# Designing a minibinder for a DUF2007 domain-containing protein

The target is a DUF2007 domain-containing protein from Hyphomicrobiales.

Target sequence: MEELVRTNDVVMISYIETMLKDQEINHLILDQHMSVLEGSIGMIQRRIMVESTSLHQARRLLKELGLEKELPELNNS

Starting binder: SEEEKRREIEKYRRILRYFYRLFLRQVKSLIENYRRIVKEVESPEEKRELERELEEGIERGKWIFRLIKRYVLRKIRELQ

Predicted structure:
Amino acid sequence: MEELVRTNDVVMISYIETMLKDQEINHLILDQHMSVLEGSIGMIQRRIMVESTSLHQARRLLKELGLEKELPELNNS
Amino acid sequence: SEEEKRREIEKYRRILRYFYRLFLRQVKSLIENYRRIVKEVESPEEKRELERELEEGIERGKWIFRLIKRYVLRKIRELQ
Repeated sequence: MEELVRTNDVVMISYIETMLKDQEINHLILDQHMSVLEGSIGMIQRRIMVESTSLHQARRLLKELGLEKELPELNNS
Repeated sequence: SEEEKRREIEKYRRILRYFYRLFLRQVKSLIENYRRIVKEVESPEEKRELERELEEGIERGKWIFRLIKRYVLRKIRELQ
């Protein structure tokens, strides 16, 4: 599984997940860090992960959703 | 088929209604949190900062909903 996007916005996560499900793209949502202060729950970034074979499809979808600026740059290795 | 198009359009309408309700719930929560906290703040400077945070939160919610609305309406238009 590869990282599609990171965000701490609960509504944006719900939006992305809804549209990934609509396109039948397998995904997983992972917490990156717990806030030391429980009251800072909105500061916890979550990672939305997709299968390697779906990464380009999912990135195209996010661009269509208007979220191109949220996408990380792909690593060349 | 025309029947599949109608079902897909209704699906997108339900998605839009869902996220509109979610946006309204988020705004209500922000206002309720603001009202609770502002009662305990006496400094005018702290009150102004709290109000700015409320406004910024509402504007972010509006921005996200506009993205959703734009996408959903485009998808519906493509099916018609």

Every structure and binding effect described here is predicted by computation rather than measured.

## Y12->K/L67->Y

Problem: What does Y12->K/L67->Y, one mutation in each binder helix, do to the starting design?

Solution: The design is predicted to bind much more weakly, so the start remains the parent, the best design so far. Binder Y12 hydrogen-bonds to target D22, while binder L67 only grazes target Y15 and residues 65 to 67. The mutant has no reliable pose, and neither change can be singled out.

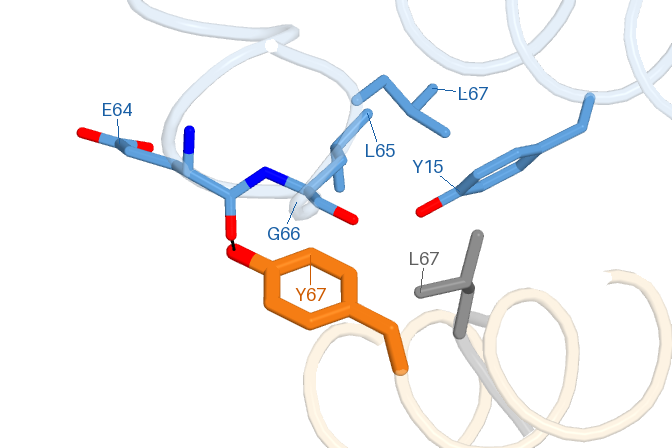
Binder L67->Y near target Y15 and residues 64 to 67, with the old side chain gray, the new one orange and target residues blue. Throughout, dashed lines are the polar contacts of just the one model drawn; some don't hold up in repeat predictions, and the text doesn't count them.

## R60->F

Problem: How does R60->F, in helix 2, affect binding?

Solution: The calculation strongly disfavors it. Binder R60 packs against target D9 and forms a salt bridge with it. Phenylalanine cannot pair with that charge, which may explain why no dependable complex emerges.

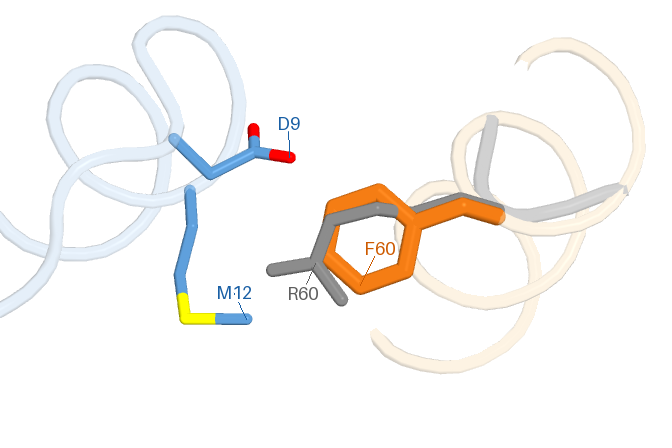
R60->F, overlaid on the parent's pose, with target D9 and M12.

## R60->A

Problem: What about a small side chain there, R60->A?

Solution: The modelled interface deteriorates sharply, again leaving the pose uncertain. With both a large and a small nonpolar replacement faring poorly, this parent seems to depend on the salt bridge to target D9.

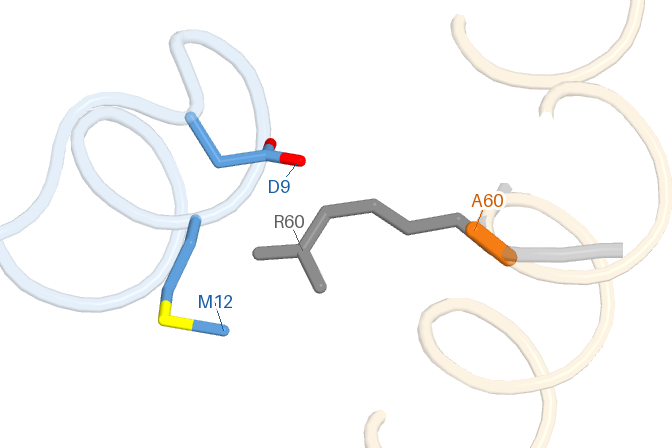
R60->A, overlaid on the parent's pose, with target D9 and M12.

## I15->Y/I68->A

Problem: What follows from I15->Y in helix 1 together with I68->A in helix 2?

Solution: This design is predicted to bind much more tightly and becomes the parent. Binder Y15 keeps isoleucine's packing on target T18 and M19, and also reaches target D22, donating a hydrogen bond. Binder A68 still touches target Y15, and binder F19 gains target M19. The new bond and the smaller residue at 68 may both contribute.

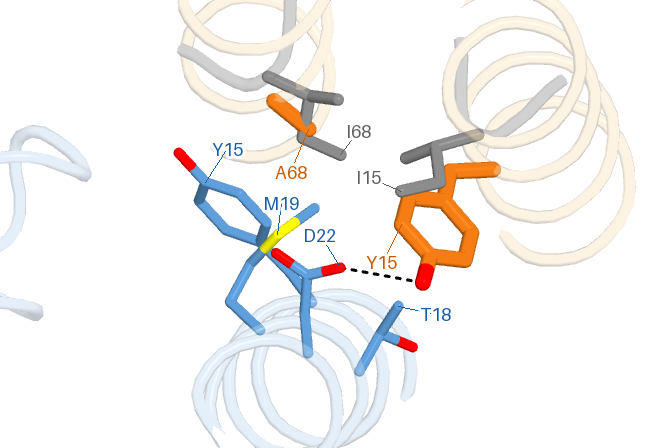
I15->Y/I68->A with target Y15, T18, M19 and D22.

## E53->D/A68->L

Problem: How does the parent respond to E53->D/A68->L, both in helix 2?

Solution: Predicted binding is much weaker. Binder E53 hydrogen-bonds to target S40, whereas the shorter aspartate makes no lasting contact. Leucine at 68 packs on target Y15 as alanine does, but binder L30, I64 and R74 lose contacts with target I41, D9 and E64, respectively. Lost reach, added bulk or both could be responsible.

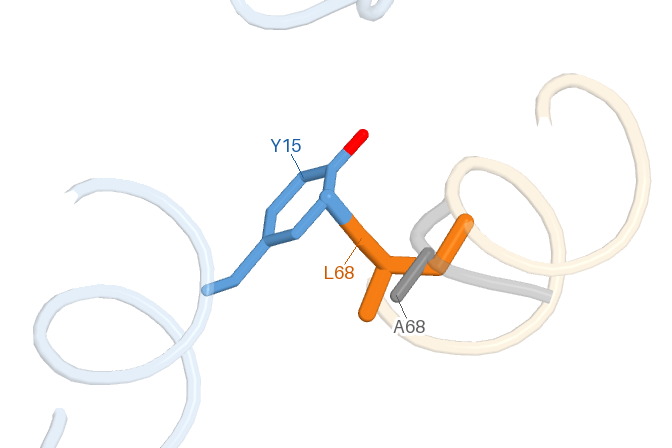
A68->L beside target Y15.

## K11->R/A68->K

Problem: What is the effect of K11->R/A68->K, which adds a positive charge?

Solution: The pair is heavily disfavored by the calculation, with no trustworthy pose. Arginine could in principle preserve binder K11's salt bridge to target D22. Suspicion therefore leans toward the long, charged lysine replacing A68 against target Y15, though it is not tested alone.

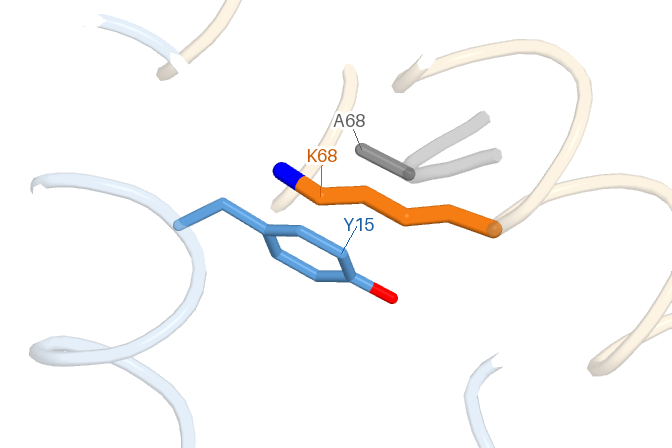
A68->K beside target Y15.

## R60->F/W63->R

Problem: What happens with R60->F/W63->R, about a turn apart on helix 2?

Solution: The modelled interface improves, and both mutations are carried forward. In this parent, binder R60 only brushes the target, while F60 packs on target D9, M12 and E70. R63 gives up tryptophan's contact with target M12 and finds no steady partner. Binder F23 and Y71 gain target V11 and Y15, respectively, while binder I64 loses target D9 and R74 loses its backbone bond to target E64.

Why the contrast with R60->F alone? Plausibly the salt bridge at 60 is already gone, and the new ring takes over M12 from W63.

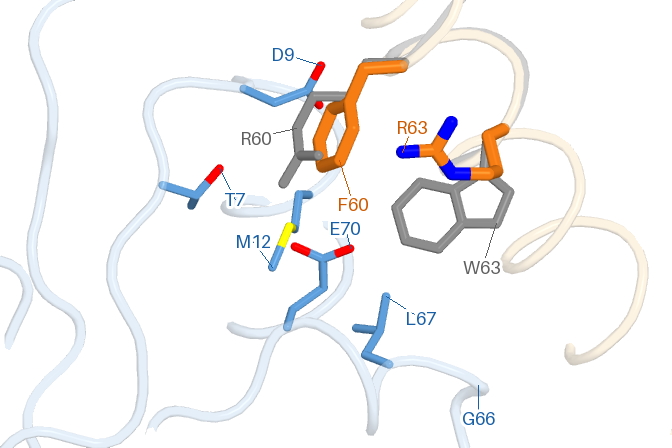
R60->F/W63->R with target T7, D9, M12, G66, L67 and E70.

## K11->N/E53->L

Problem: What comes of removing two charges with K11->N/E53->L?

Solution: Much weaker binding is predicted, and the binder cannot be placed with confidence. Neutral asparagine cannot replace binder K11's salt bridge to target D22. That seems the likelier loss, since E53 only skims target S40 and I41 in this parent.

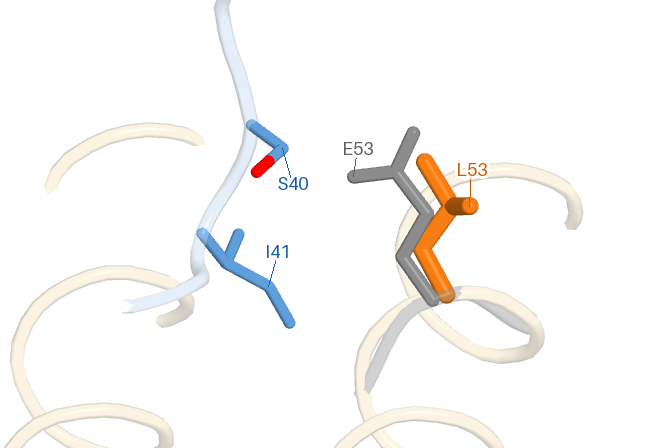
E53->L, overlaid on the parent's pose, with target S40 and I41.

## L50->P/G57->D

Problem: How does helix 2 respond to L50->P/G57->D?

Solution: The modelled interface deteriorates badly, leaving no credible pose. Binder L50 hardly meets target I41 and G57 has no regular contact, so lost contacts explain little. Proline may disrupt the helix, or aspartate may not fit where glycine sits.

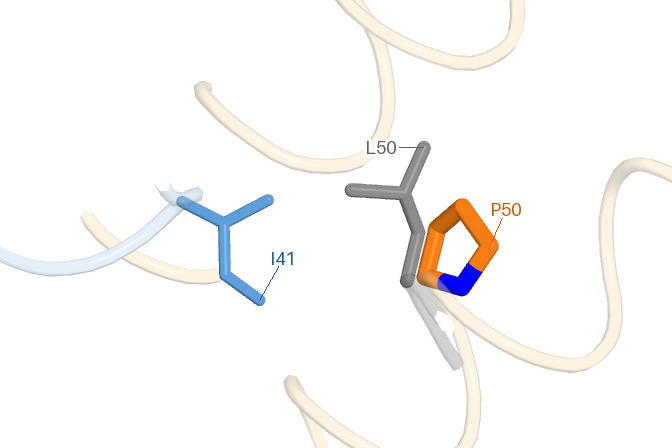
L50->P, overlaid on the parent's pose, with target I41.

## R74->K

Problem: What does R74->K, near the end of helix 2, change?

Solution: Predicted binding is essentially unchanged, and the parent stays. Binder R74 only grazes target E64, and lysine has no steady contact, so there is apparently little to lose.

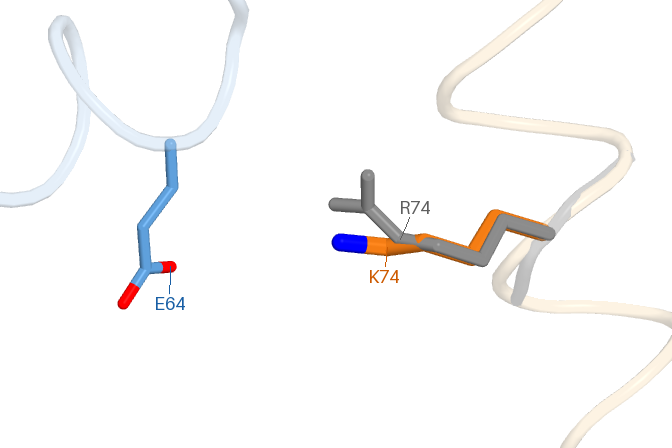
R74->K near target E64.

## Y15->F/L50->I

Problem: How do the conservative mutations Y15->F/L50->I fare?

Solution: The calculation disfavors them by a wide margin. Binder F15 packs on target T18, M19 and D22, but has no hydroxyl to bond with D22. Position 50 scarcely touches target I41 before or after. The missing hydrogen bond is the leading suspect, although isoleucine could also affect the fold.

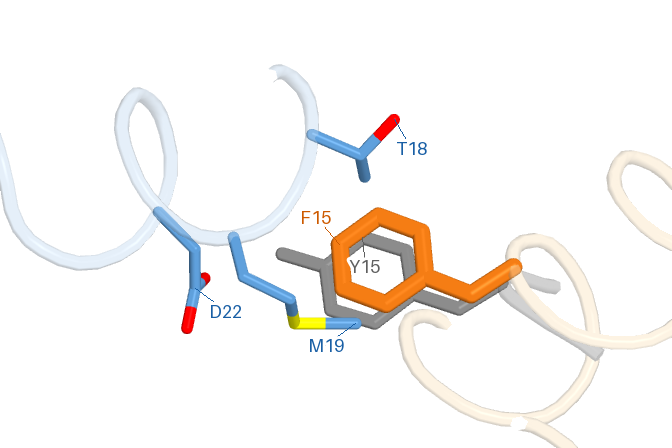
Y15->F with target T18, M19 and D22.

## I64->Q

Problem: What does a polar residue do in helix 2, with I64->Q?

Solution: The design is predicted to bind far more weakly and has no well-defined pose. Binder I64 packs on target V11 and M12. Burying an amide against these nonpolar side chains probably costs hydration without providing hydrogen bonds in return.

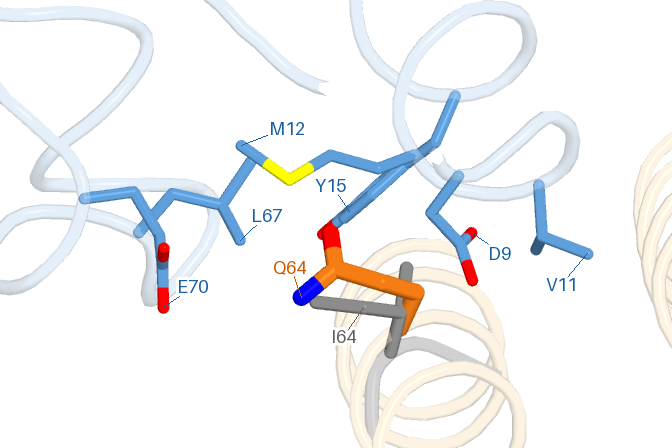
I64->Q, overlaid on the parent's pose, with target D9, V11, M12, Y15, L67 and E70.

## F19->Q/Y71->R

Problem: What results from replacing one aromatic residue per helix, F19->Q/Y71->R?

Solution: The modelled interface deteriorates severely, and no reliable complex remains. Binder F19 covers target S14, Y15, T18 and M19, while Y71 covers target Y15, M19, E64 and L65. Flexible polar side chains probably cannot reproduce this broad packing, though each mutation's share is unknown.

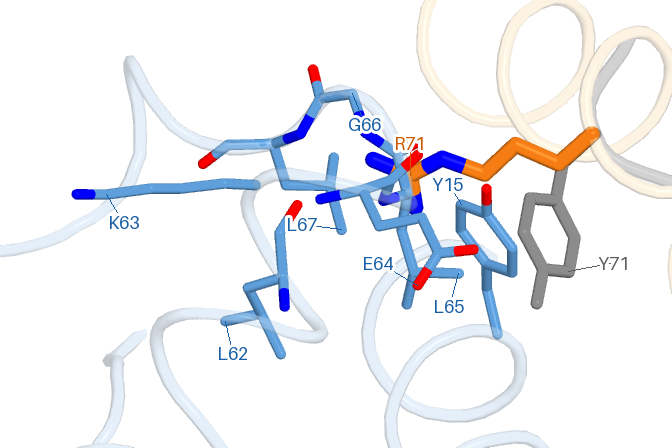
Y71->R, overlaid on the parent's pose, with target Y15 and residues 62 to 67.

## Y15->N/L30->F

Problem: Where does Y15->N/L30->F, both in helix 1, leave the design?

Solution: It is predicted to bind more weakly. Binder N15 only grazes target T18, giving up M19 and the bond to D22, presumably because it is too short. F30 only brushes target I41, on which leucine packs. Binder Q26 gains target D9, but binder Y18, F19 and L67 lose target S14, M19 and G66, respectively.

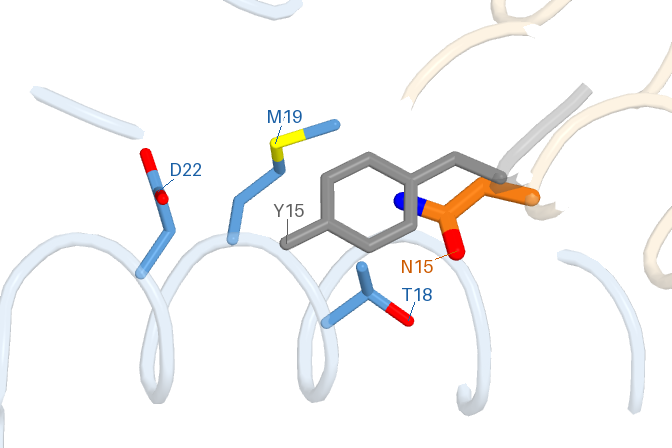
Y15->N with target T18, M19 and D22.

## Y12->N/R74->Y

Problem: What does the calculation make of Y12->N/R74->Y?

Solution: It strongly disfavors the pair and finds no convincing pose. In the parent, binder Y12 only grazes target D22, as R74 does target E64. These faint contacts do not explain the result.

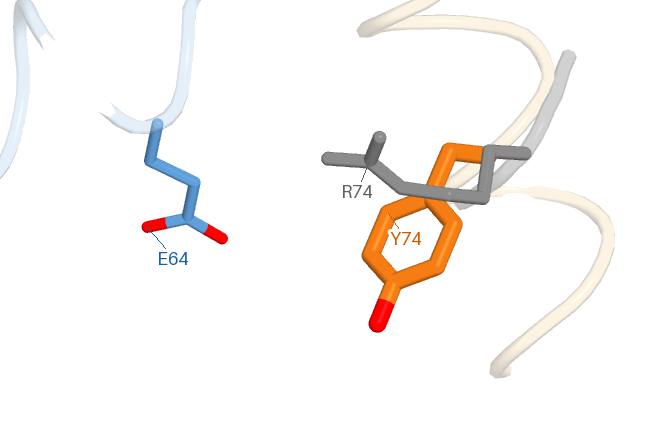
R74->Y, overlaid on the parent's pose, with target E64.

## F23->H/Y34->T

Problem: How does F23->H/Y34->T, in helix 1, affect the complex?

Solution: Predicted binding weakens greatly, and the pose becomes uncertain. Binder F23 packs on target V11, and Y34 on target I41. Histidine is more polar and threonine much smaller, so either could deprive a nonpolar target residue of cover.

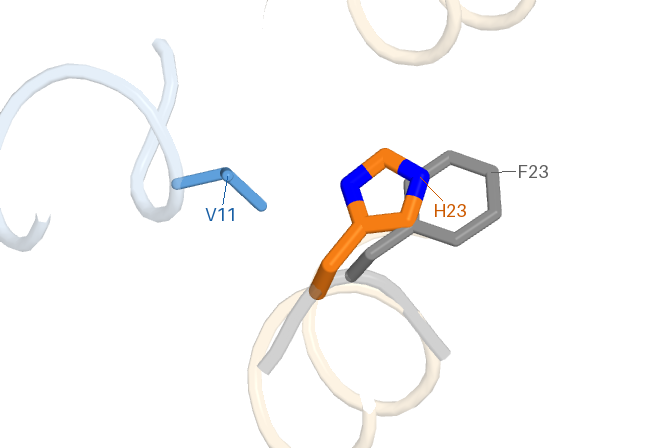
F23->H, overlaid on the parent's pose, with target V11.

## L54->M/I64->Q

Problem: What happens when two helix 2 mutations combine as L54->M/I64->Q?

Solution: The modelled interface deteriorates greatly, and the binder shifts. M54 loses leucine's packing on target I41, and Q64 leaves target V11 and M12 for target Y15. Binder Y12 and Y15 gain contacts with target D22, but binder Y15, F23 and I37 lose target M19, V11 and I41, respectively. I64->Q alone is already strongly disfavored, so it may be sufficient here.

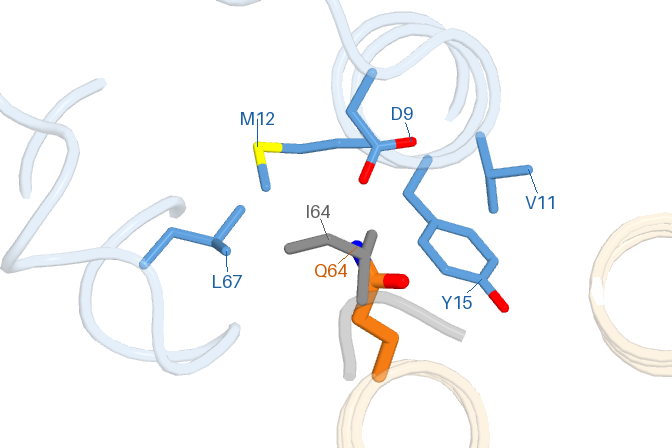
I64->Q with target D9, V11, M12, Y15 and L67.

## Y34->A/F60->L

Problem: What is the effect of the smaller side chains in Y34->A/F60->L?

Solution: The design is expected to bind much more weakly, without a dependable pose. Alanine probably cannot reach target I41 as binder Y34 does, and leucine may not span target D9, M12 and E70 like F60. Either loss could account for it.

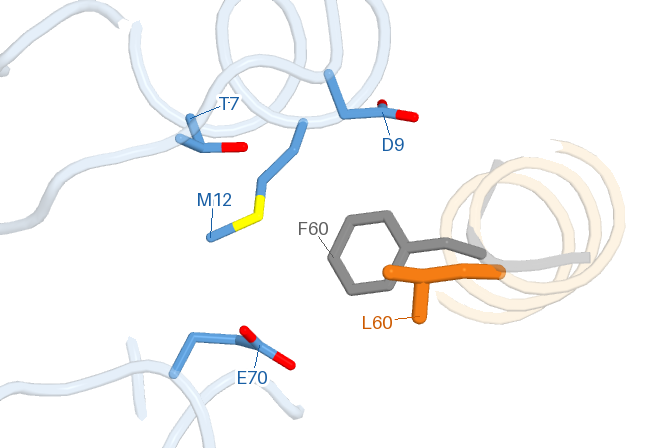
F60->L, overlaid on the parent's pose, with target T7, D9, M12 and E70.

## L22->A

Problem: What does trimming a helix 1 side chain with L22->A do?

Solution: The calculation favors it, and it becomes the parent. Binder L22 only skims target V10, V11 and S14, whereas alanine packs on V10. Binder Q26 gains target D9 and S29 gains target M43, although binder F19 and L67 lose target M19 and G66, respectively. The smaller residue may let helix 1 settle closer.

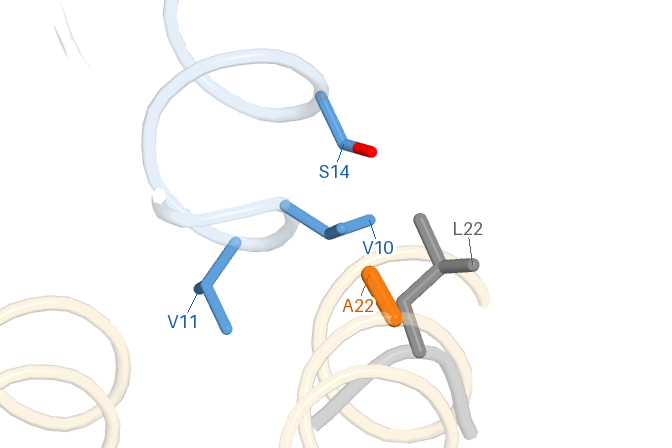
L22->A with target V10, V11 and S14.

## What this target wants from a binder

The best design carries I15->Y/L22->A/R60->F/W63->R/I68->A. It has a confidently modelled interface and is predicted to bind much more tightly than the start.

Final binder: SEEEKRREIEKYRRYLRYFYRAFLRQVKSLIENYRRIVKEVESPEEKRELERELEEGIEFGKRIFRLAKRYVLRKIRELQ

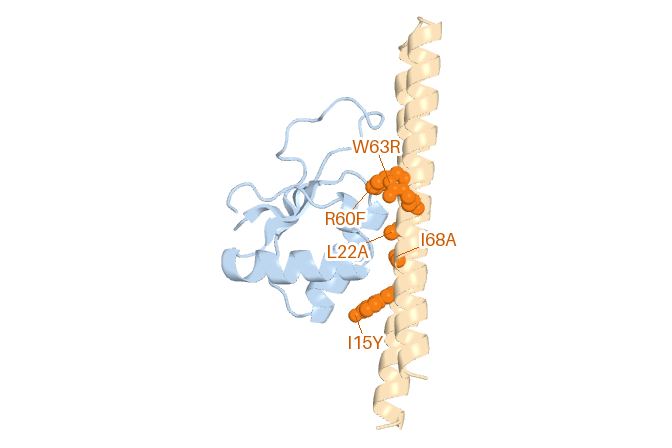
The final complex, with the target pale blue, the binder pale orange and the mutated side chains as orange spheres.

The predictions favor nonpolar packing along the target helix running from V10 to D22. Binder I64 on target V11 and M12 has the most direct support. Aromatic binder residues surround it: F23 on target V11, F60 on M12, and F19 and Y71 on Y15. Alanine is favored at binder 22 and, on evidence from paired mutations, at 68.

Polar partners complete the modelled interface. Target D22 takes a salt bridge from binder K11 and a hydrogen bond from binder Y15, where both length and hydroxyl seem to matter. In the final model, binder R63 also pairs with target E70. Target I41, in a loop, is covered by binder Y34, I37 and L54, while binder N33 and E53 hydrogen-bond to its backbone.

The calculations argue against glutamine at binder 64 and, less directly, against polar or smaller replacements for the packing aromatics, long side chains at 68 and proline within helix 2. They also caution against removing R60 while it forms a salt bridge with target D9: phenylalanine there is favored only in the later parent, together with W63->R.